# Mutating a minibinder against the phosphatase ptn1

The starting design is an 88-residue minibinder that lays two helices and its first strand against a largely hydrophobic, helical surface. That surface belongs to the tensin-type phosphatase domain of ptn1, a phosphatidylinositol 3,4,5-trisphosphate 3-phosphatase from *Schizosaccharomyces pombe*.

Starting binder: ERMRIRQTITPKNIKNLKEVAIIFLLDFVKALRNLTGKELPMSMEVKENEIVVRYGEAILTAVRKEDGSWDIEVDYPKSMEDMFRKRQ

Target: EKVNRSFAYLDMVYITSKVIAMSTPAAGIHKLYRNDELDVFKYLTTQLKDNWILLNLCAEETVYHLELFKPNVINYGFQDHNPPPLLFLWAIVMNMDALFQTQPLLTLVVHCKAGKGRTGTVICSYLVAFGGLTAKQSLELYTEKRMVRGHGLTISSQIRYVYYIEILKQFP

Predicted starting complex, target first:
């Protein structure tokens, strides 16, 4: 589930066949240690054609040109190193499911700054709510797919919020 | 003190987007019920371009925009989240 070999230098990976986690697209000096925005755009337009939406989880200033990716960007920014308000996280996850139901060929491309903590929180929560996984299973999958060594999510409050989503989902 | 969440439903090529907005609000009510652990008084008013759901002190709205998208707002007491976290 890795990206095409021609794009293997990009810090992006499929968590599922429909969900990509990546480091932020970047312009200027930031592209030296993030993903060059032009290369991300090339990947999306050549490999996914019209079937992609970028979910931007950064509350901080964007380091890439949003107009390059419009109208296919949705901004769900929240602070780094903290979970969002619980029902904000739930709202993001519900919108992800609605997007998939309305666009069967869609790939969601989720990023924060490094594409790890905030991105993992959202993707794991989605997998718990709609992907049929437990919180533990989602965290293990995210670590397996996104992290070379160590744990995927290391901030305890982010991990705890994935478990909160599991609790909230259990009451049909 | 109150929490306010705003979202926009803008799915392309969707039929019956209003029904999606209704389901979205009802799923939020379900989340609020789970968050509080209580059955609270609920009401729902459905108009052509506006849906209002009240659940206890929480107010949930969906408003249709000129471009056909729906803006969602959920406004609820912060205490609902605080009490949930304390129980965990």
């Amino acid at each position: 589930e890795k990206v095409n070999r021609s794009f293997a230098y990009l810090d992006m990976v499929y968590i599922t066949s429909k969900v990509i986690a990546m480091s932020t697209p970047a312009a200027g000096i930031h592209k030296l240690y993030r993903n060059d925005e032009l290369d991300v755009f090339k990947y999306l337009t050549t490999q996914l054609k019209d079937n992609w939406i970028l979910l931007n989880l950064c509350a901080e200033e964007t380091v890439y040109h949003l107009e390059l990716f419009k109208p296919n960007v949705i901004n769900y920014g929240f602070q780094d190193h903290n979970p969002p308000p619980l029902l904000f996280l739930w709202a993001i996850v519900m919108n992800m499911d609605a997007l998939f139901q309305t666009q069967p060929l869609l790939t969601l491309v989720v990023h924060c700054k490094a594409g790890k903590g905030r991105t993992g929180t959202v993707i794991c929560s989605y997998l718990v709510a709609f992907g049929g996984l437990t919180a533990k299973q989602s965290l293990e999958l995210y670590t397996e797919k996104r992290m070379v060594r160590g744990h995927g999510l290391t901030i305890s409050s982010q991990i705890r919020y994935v478990y909160y989503i599991e609790i909230l989902k259990q009451f049909p | 003190e109150r929490m306010r969440i705003r979202q926009t439903i803008t799915p392309k090529n969707i039929k019956n987007l209003k029904e999606v907005a209704i389901i979205f609000l009802l799923d939020f009510v379900k989340a609020l019920r789970n968050l509080t652990g209580k059955e609270l008084p609920m009401s729902m008013e459905v108009k052509e371009n506006e849906i209002v759901v009240r659940y206890g002190e929480a107010i949930l709205t969906a408003v249709r925009k000129e471009d056909g998208s729906w803006d969602i707002e959920v406004d609820y007491p912060k205490s609902m989240e605080d009490m949930f976290r304390k129980r965990q």

On the binder's first helix, Phe28 nestles among target Leu87, Trp90, Ala91 and Met94. On the second, Phe84 meets target Leu86, Tyr164 and Ile167. All structures and binding effects here are predicted by computation, not measured in a laboratory.

Each step mutates the template, meaning the best design so far. Residues are the binder's unless marked as the target's.

## 1. Positions 31 and 76

What is your verdict on tryptophan in place of Ala31 with phenylalanine in place of Tyr76: help, hindrance or neither?

A large hindrance to predicted binding. The original residues touch target Trp90 and Leu87, respectively, but the variant cannot be placed reliably. Crowding at position 31 is plausible, though neither mutation is tested alone.

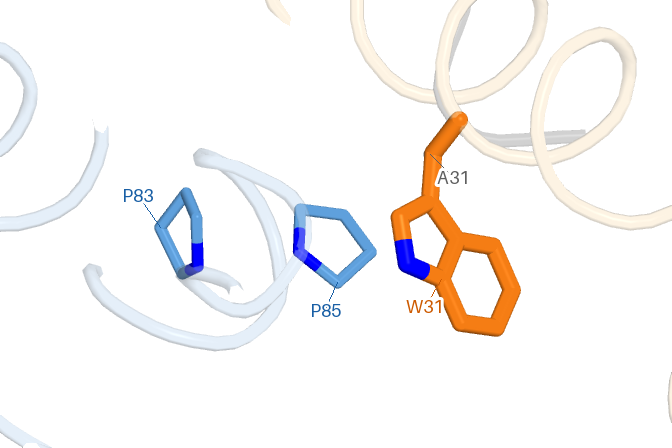
Tryptophan (orange) in place of Ala31 (gray, old binder overlaid), with target Pro83 and Pro85 (blue). In every panel, a dashed line is a polar contact in that particular model; the description keeps to bonds found in a majority of the models.

## 2. Positions 7 and 84

Is methionine in place of Gln7, with tryptophan in place of Phe84, worth it?

Not for binding; little change is expected. Met7 adds a contact with target Asn95, while Trp84 keeps the same partners despite its larger ring. The template stays.

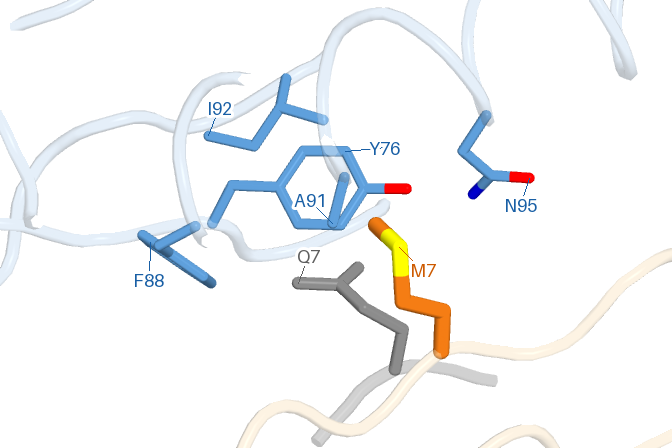
Methionine in place of Gln7, with target Tyr76, Ala91 and Asn95.

## 3. Positions 7 and 27

With phenylalanine in place of Gln7 and leucine in place of Asp27, would the binder hold more firmly?

Yes, more firmly, by prediction. On the first strand, Phe7 keeps target Ala91 but loses target Tyr76. Leu27 rests on target Met94, as aspartate did. Nonpolar side chains may suit these greasy partners better, though their shares cannot be separated. Both enter the template.

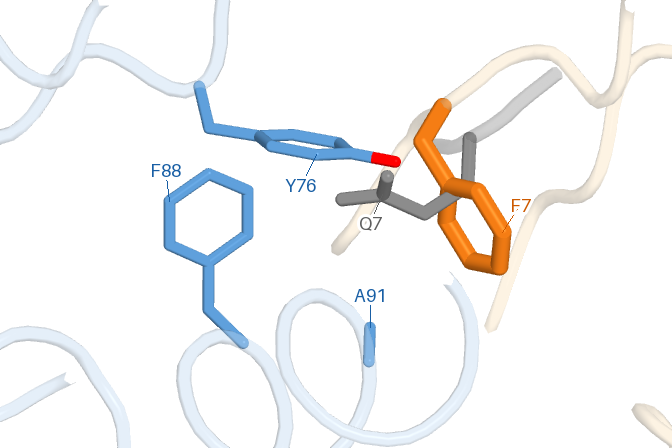
Phenylalanine in place of Gln7, with target Tyr76, Phe88 and Ala91.

## 4. Position 32

Your budget covers only variants that improve binding. Does valine in place of Leu32 qualify?

It doesn't; predicted binding is flat. Leucine reaches from the first helix to target Leu87, which the shorter valine only grazes. That contact appears dispensable.

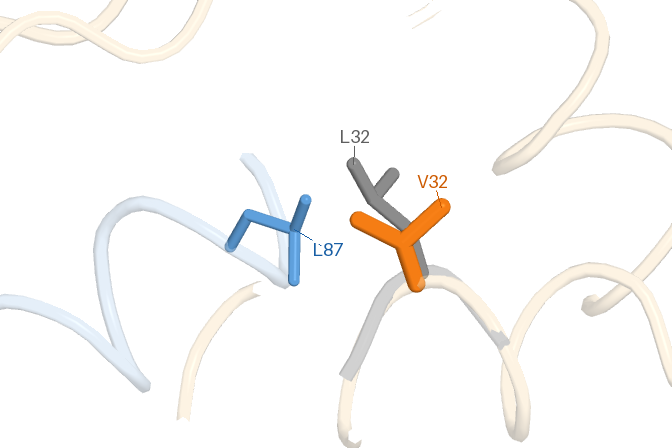
Valine in place of Leu32, with target Leu87.

## 5. Positions 5, 76 and 85

Up, down or flat: where does binding go with tyrosine in place of Ile5, tryptophan in place of Tyr76 and methionine in place of Arg85?

Down, as modelled. Tyr5 trades target Leu87 for target Ala91, while Trp76 stays on that leucine. Met85 gains nonpolar contacts but loses arginine's hydrogen bond to target Tyr161. Any of the three could be responsible.

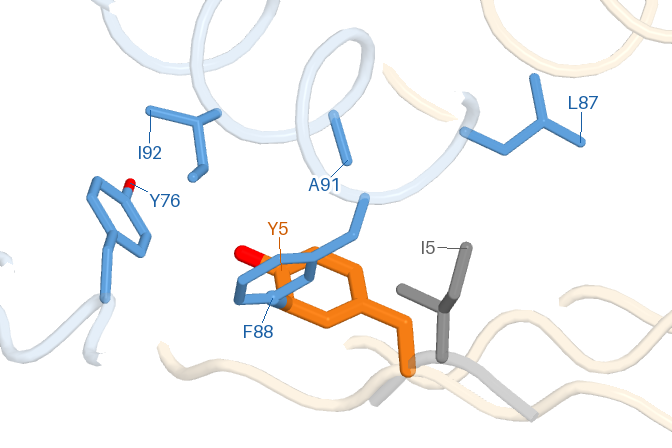
Tyrosine in place of Ile5, with target Leu87, Phe88 and Ala91.

## 6. Positions 24 and 34

Is asparagine in place of Phe24, with glutamine in place of Asn34, a help, a hindrance or neither?

A predicted hindrance. Position 24 exchanges ring packing across target Met94, Asn95 and Ala98 for a hydrogen bond to target Asn95. Further along the first helix, Gln34 still bonds to the target's backbone. The lost packing may be the cost.

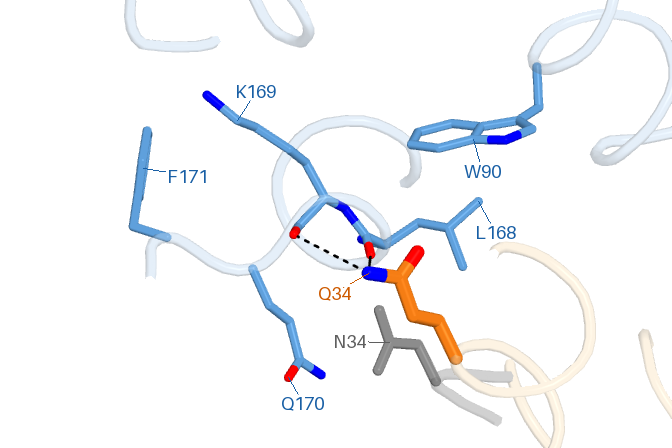
Glutamine in place of Asn34, with target Leu168, Lys169 and Gln170.

## 7. Position 76

Is valine in place of Tyr76 worth making?

Not for binding, which is expected to stay about level. Valine still reaches target Leu87 from the fifth strand, suggesting that a ring is unnecessary here.

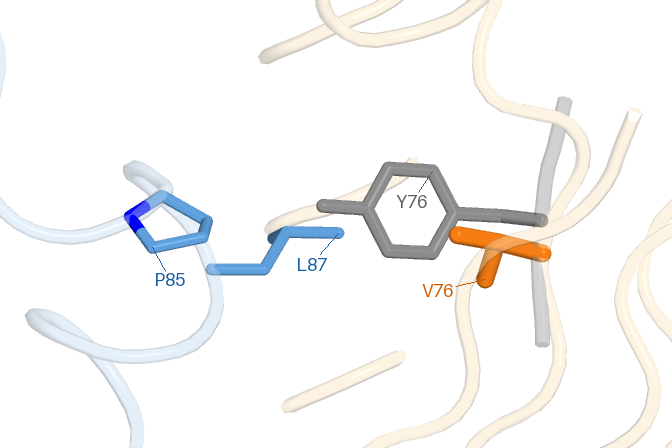
Valine in place of Tyr76, with target Pro85 and Leu87.

## 8. Positions 12, 31 and 32

Would glutamate in place of Lys12, aspartate in place of Ala31 and tryptophan in place of Leu32 tighten the hold?

No, the predicted hold is far weaker, with no dependable pose. The loop residue Lys12 only brushes the target, whereas Ala31 and Leu32 meet target Trp90 and Leu87. Adding charge and bulk there may disrupt hydrophobic packing.

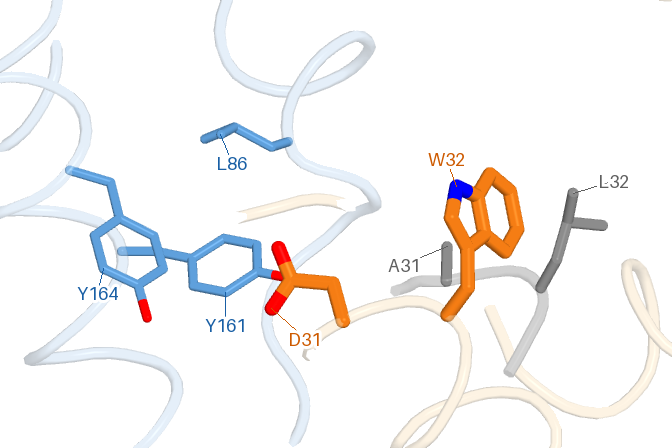
Aspartate and tryptophan in place of Ala31 and Leu32, overlaid, with target Leu86, Tyr161 and Tyr164.

## 9. Positions 30 and 85

If only improvements are funded, does tryptophan in place of Lys30 with isoleucine in place of Arg85 qualify?

It doesn't; computed binding falls steeply, and the pose becomes uncertain. Lys30 merely skims the end of the target chain, while Arg85 hydrogen-bonds to target Tyr161. Isoleucine's side chain cannot make that bond, but the bulky tryptophan could also be responsible.

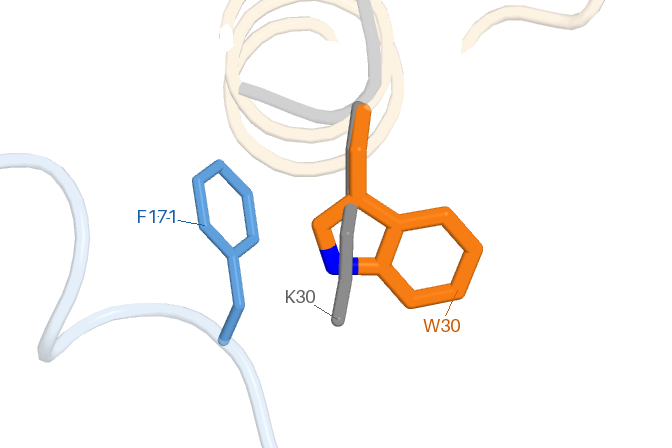
Tryptophan in place of Lys30, overlaid, with target Phe171.

## 10. Position 35

Up, down or flat: how does isoleucine in place of Leu35 affect binding?

Down, by prediction. Both isomers touch target Leu87 and Leu168, but Phe24 loses target Met94 and Phe28 loses target Trp90. Branching nearer the backbone may change how the first helix sits.

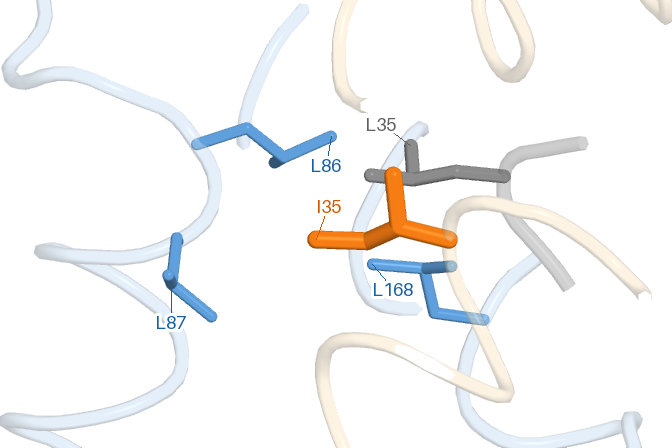
Isoleucine in place of Leu35, with target Leu86, Leu87 and Leu168.

## 11. Position 27

What is your verdict on serine in place of Leu27?

A hindrance to modelled binding. Serine keeps target Met94 and adds a hydrogen bond to target Trp90, yet neighbouring Phe28 loses contact with both. The new bond apparently fails to repay the lost packing.

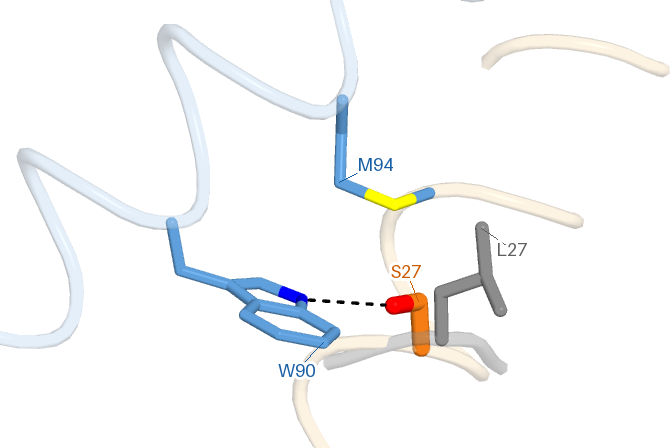
Serine in place of Leu27, with target Trp90 and Met94.

## 12. Positions 28 and 85

Consider histidine in place of Phe28 and lysine in place of Arg85. Worth it?

Not for binding; little change is predicted. Lysine preserves the hydrogen bond to target Tyr161. His28 retains only target Ala91, but the binder shifts, bringing Thr10 and Pro11 against the target, which may compensate.

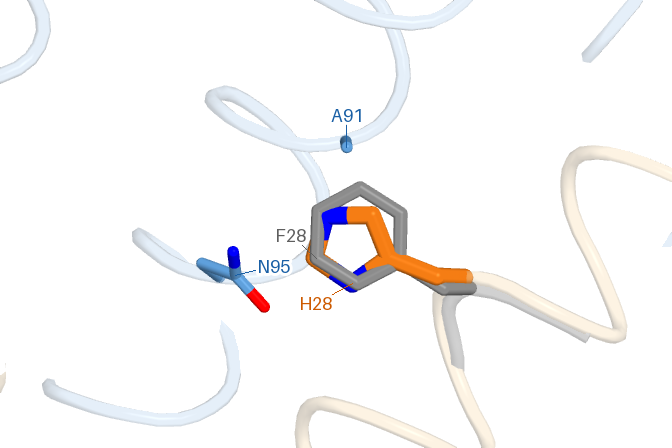
Histidine in place of Phe28, overlaid, with target Ala91 and Asn95.

## 13. Position 27

Would valine in place of Leu27 make the binder hold more firmly?

No, about as firmly as before, in the model. The binder moves, and valine touches target Ala91 as well as target Met94. Phe24 loses contacts, so gains and losses may cancel.

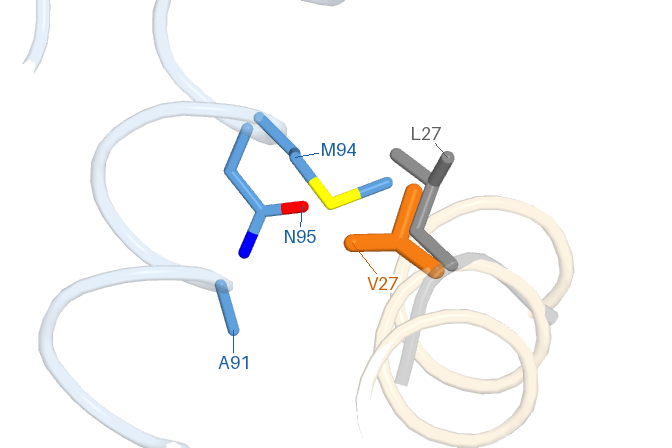
Valine in place of Leu27, overlaid, with target Ala91, Met94 and Asn95.

## 14. Positions 27 and 72

Does asparagine in place of Leu27, with valine in place of Ile72, qualify as an improvement?

It doesn't; computed binding is flat. Asn27 keeps target Met94 in a shifted pose, and position 72, on the fifth strand, has no stable target contact either way. Position 27 apparently need not be hydrophobic.

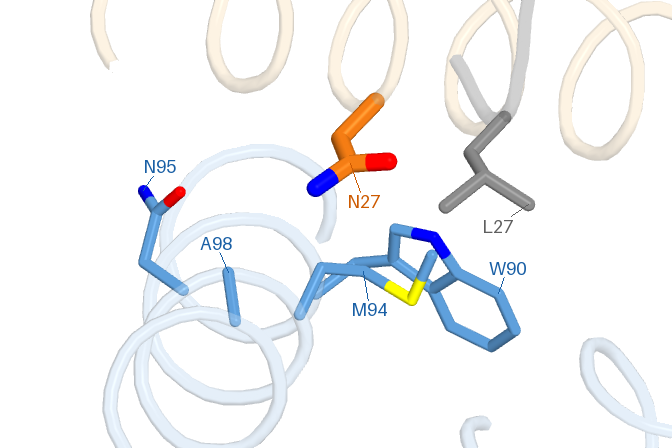
Asparagine in place of Leu27, with target Trp90, Met94 and Asn95.

## 15. Position 34

Up, down or flat: what does aspartate in place of Asn34 do to binding?

Up, by a large predicted margin. Asparagine bonds to the backbone of target Leu168 and Gln170. Aspartate instead hydrogen-bonds to target Trp90 and leans on target Phe171. A carboxylate is a good acceptor for the indole NH, which may favor the shifted pose, where Phe7 meets target Tyr76 and Phe88. Asp34 joins the template.

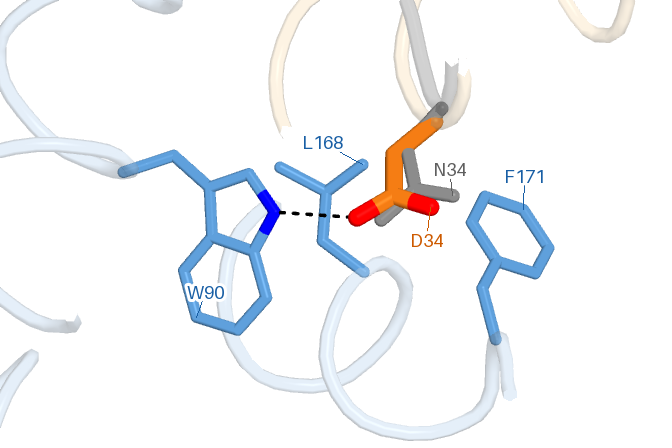
Aspartate in place of Asn34, overlaid, with target Trp90, Leu168 and Phe171.

## 16. Positions 7 and 32

Help, hindrance or neither: leucine in place of Phe7 with methionine in place of Leu32?

A severe hindrance is predicted, and no trustworthy pose emerges. Leucine may poorly replace a ring lying against the aromatic target Tyr76 and Phe88, though methionine could also disturb the contact with target Leu87.

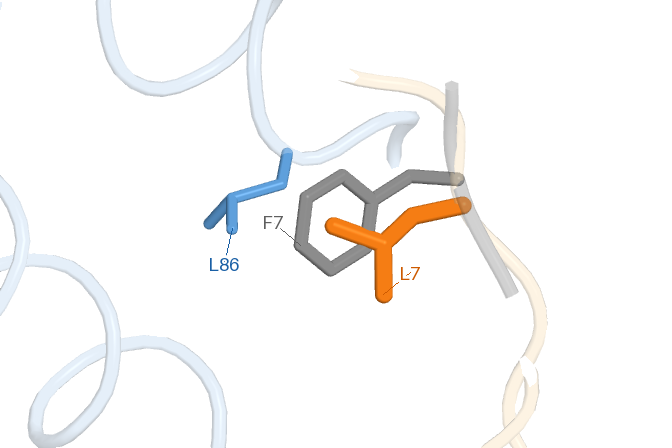
Leucine in place of Phe7, overlaid, with target Leu86.

## 17. Positions 7, 10 and 32

Are leucine in place of Phe7, serine in place of Thr10 and methionine in place of Leu32 worth combining?

Probably not; binding is predicted to fall sharply, again without a reliable pose. The loop residue Thr10 normally bonds to the backbone of target Pro71. Serine retains a hydroxyl but does not rescue the other two mutations.

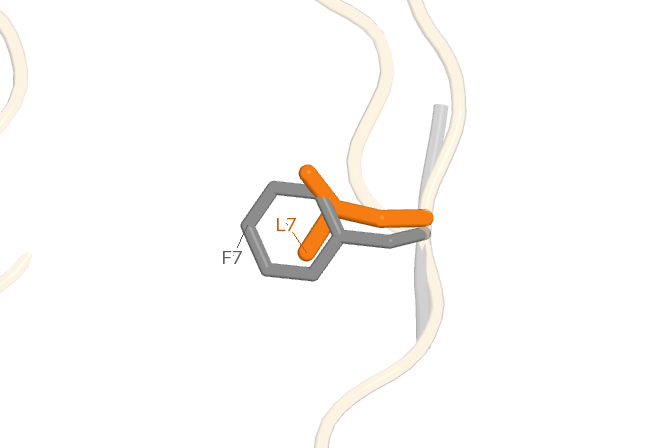
Leucine in place of Phe7, overlaid, with no target residue near enough to draw.

## 18. Positions 7, 10 and 52

Would leucine in place of Phe7, serine in place of Thr10 and isoleucine in place of Val52 give a firmer hold?

No, a far weaker one is expected. Leu7 keeps target Tyr76 but loses target Phe88, Ser10 moves its hydrogen bond to the backbone of target Lys70, and position 52 stays outside the interface. Leu7 is common to three large losses, making it the likeliest cause, though it is never tested alone.

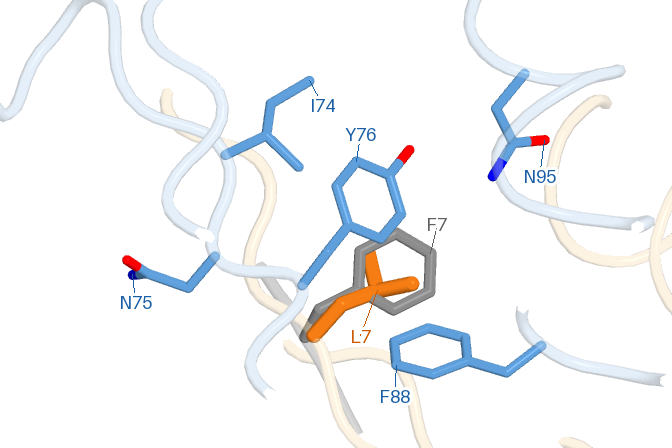
Leucine in place of Phe7, with target Tyr76 and Phe88.

## 19. Positions 27, 72 and 83

On a budget reserved for gains, do asparagine in place of Leu27, valine in place of Ile72 and glutamate in place of Met83 qualify?

They qualify; predicted binding goes up, and all three enter the template. Asn27 keeps target Met94 and adds a hydrogen bond to target Asn95. Positions 72 and 83 lack lasting target contacts before and after. Compared with step 14, both Asp34 and Glu83 are new, so no single mutation earns the credit.

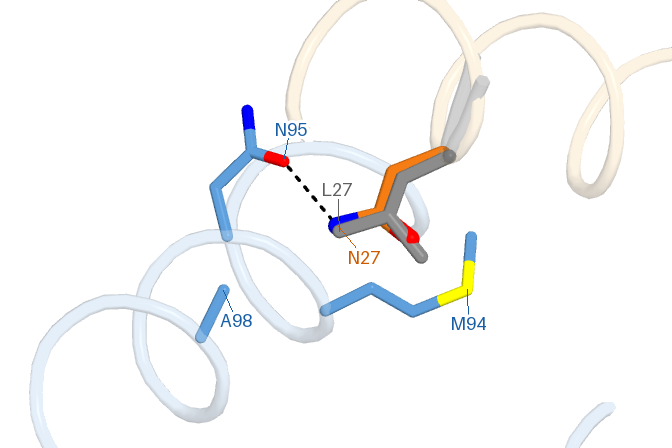
Asparagine in place of Leu27, with target Met94, Asn95 and Ala98.

## What this target wants

The best design carries Phe7, Asn27, Asp34, Val72 and Glu83. Its interface is confidently modelled, and it is predicted to bind far better than the start.

Final binder: ERMRIRFTITPKNIKNLKEVAIIFLLNFVKALRDLTGKELPMSMEVKENEIVVRYGEAILTAVRKEDGSWDVEVDYPKSMEDEFRKRQ

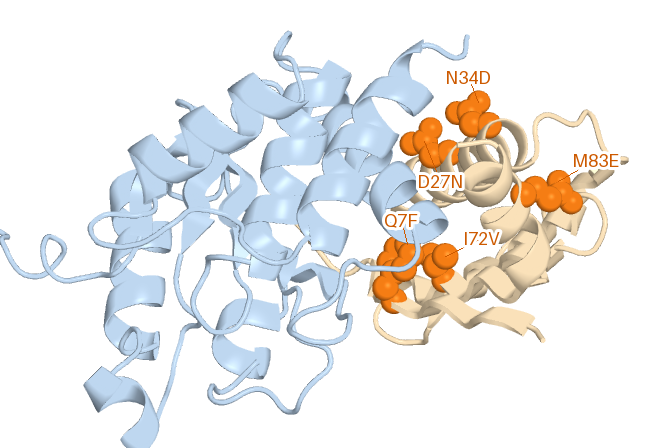
The final complex, with the target pale blue, the binder pale orange and mutated side chains as orange spheres.

The predictions favor hydrophobic packing supported by well-placed hydrogen bonds. The clearest preference is aspartate at 34, facing target Trp90. They also favor leucine at 35 and, less certainly, phenylalanine at 7 and 24, a small residue at 31 and a basic one at 85. Position 27 suits leucine, valine or asparagine against target Met94. Rings at 28 and 84 make broad contact but tolerate some change, and positions 32 and 76 each accept valine.

The predictions argue against serine at 27 and isoleucine at 35. On the weaker evidence of combined mutations, they also disfavor leucine at 7, bulk or charge at 31, and nonpolar replacements at 85.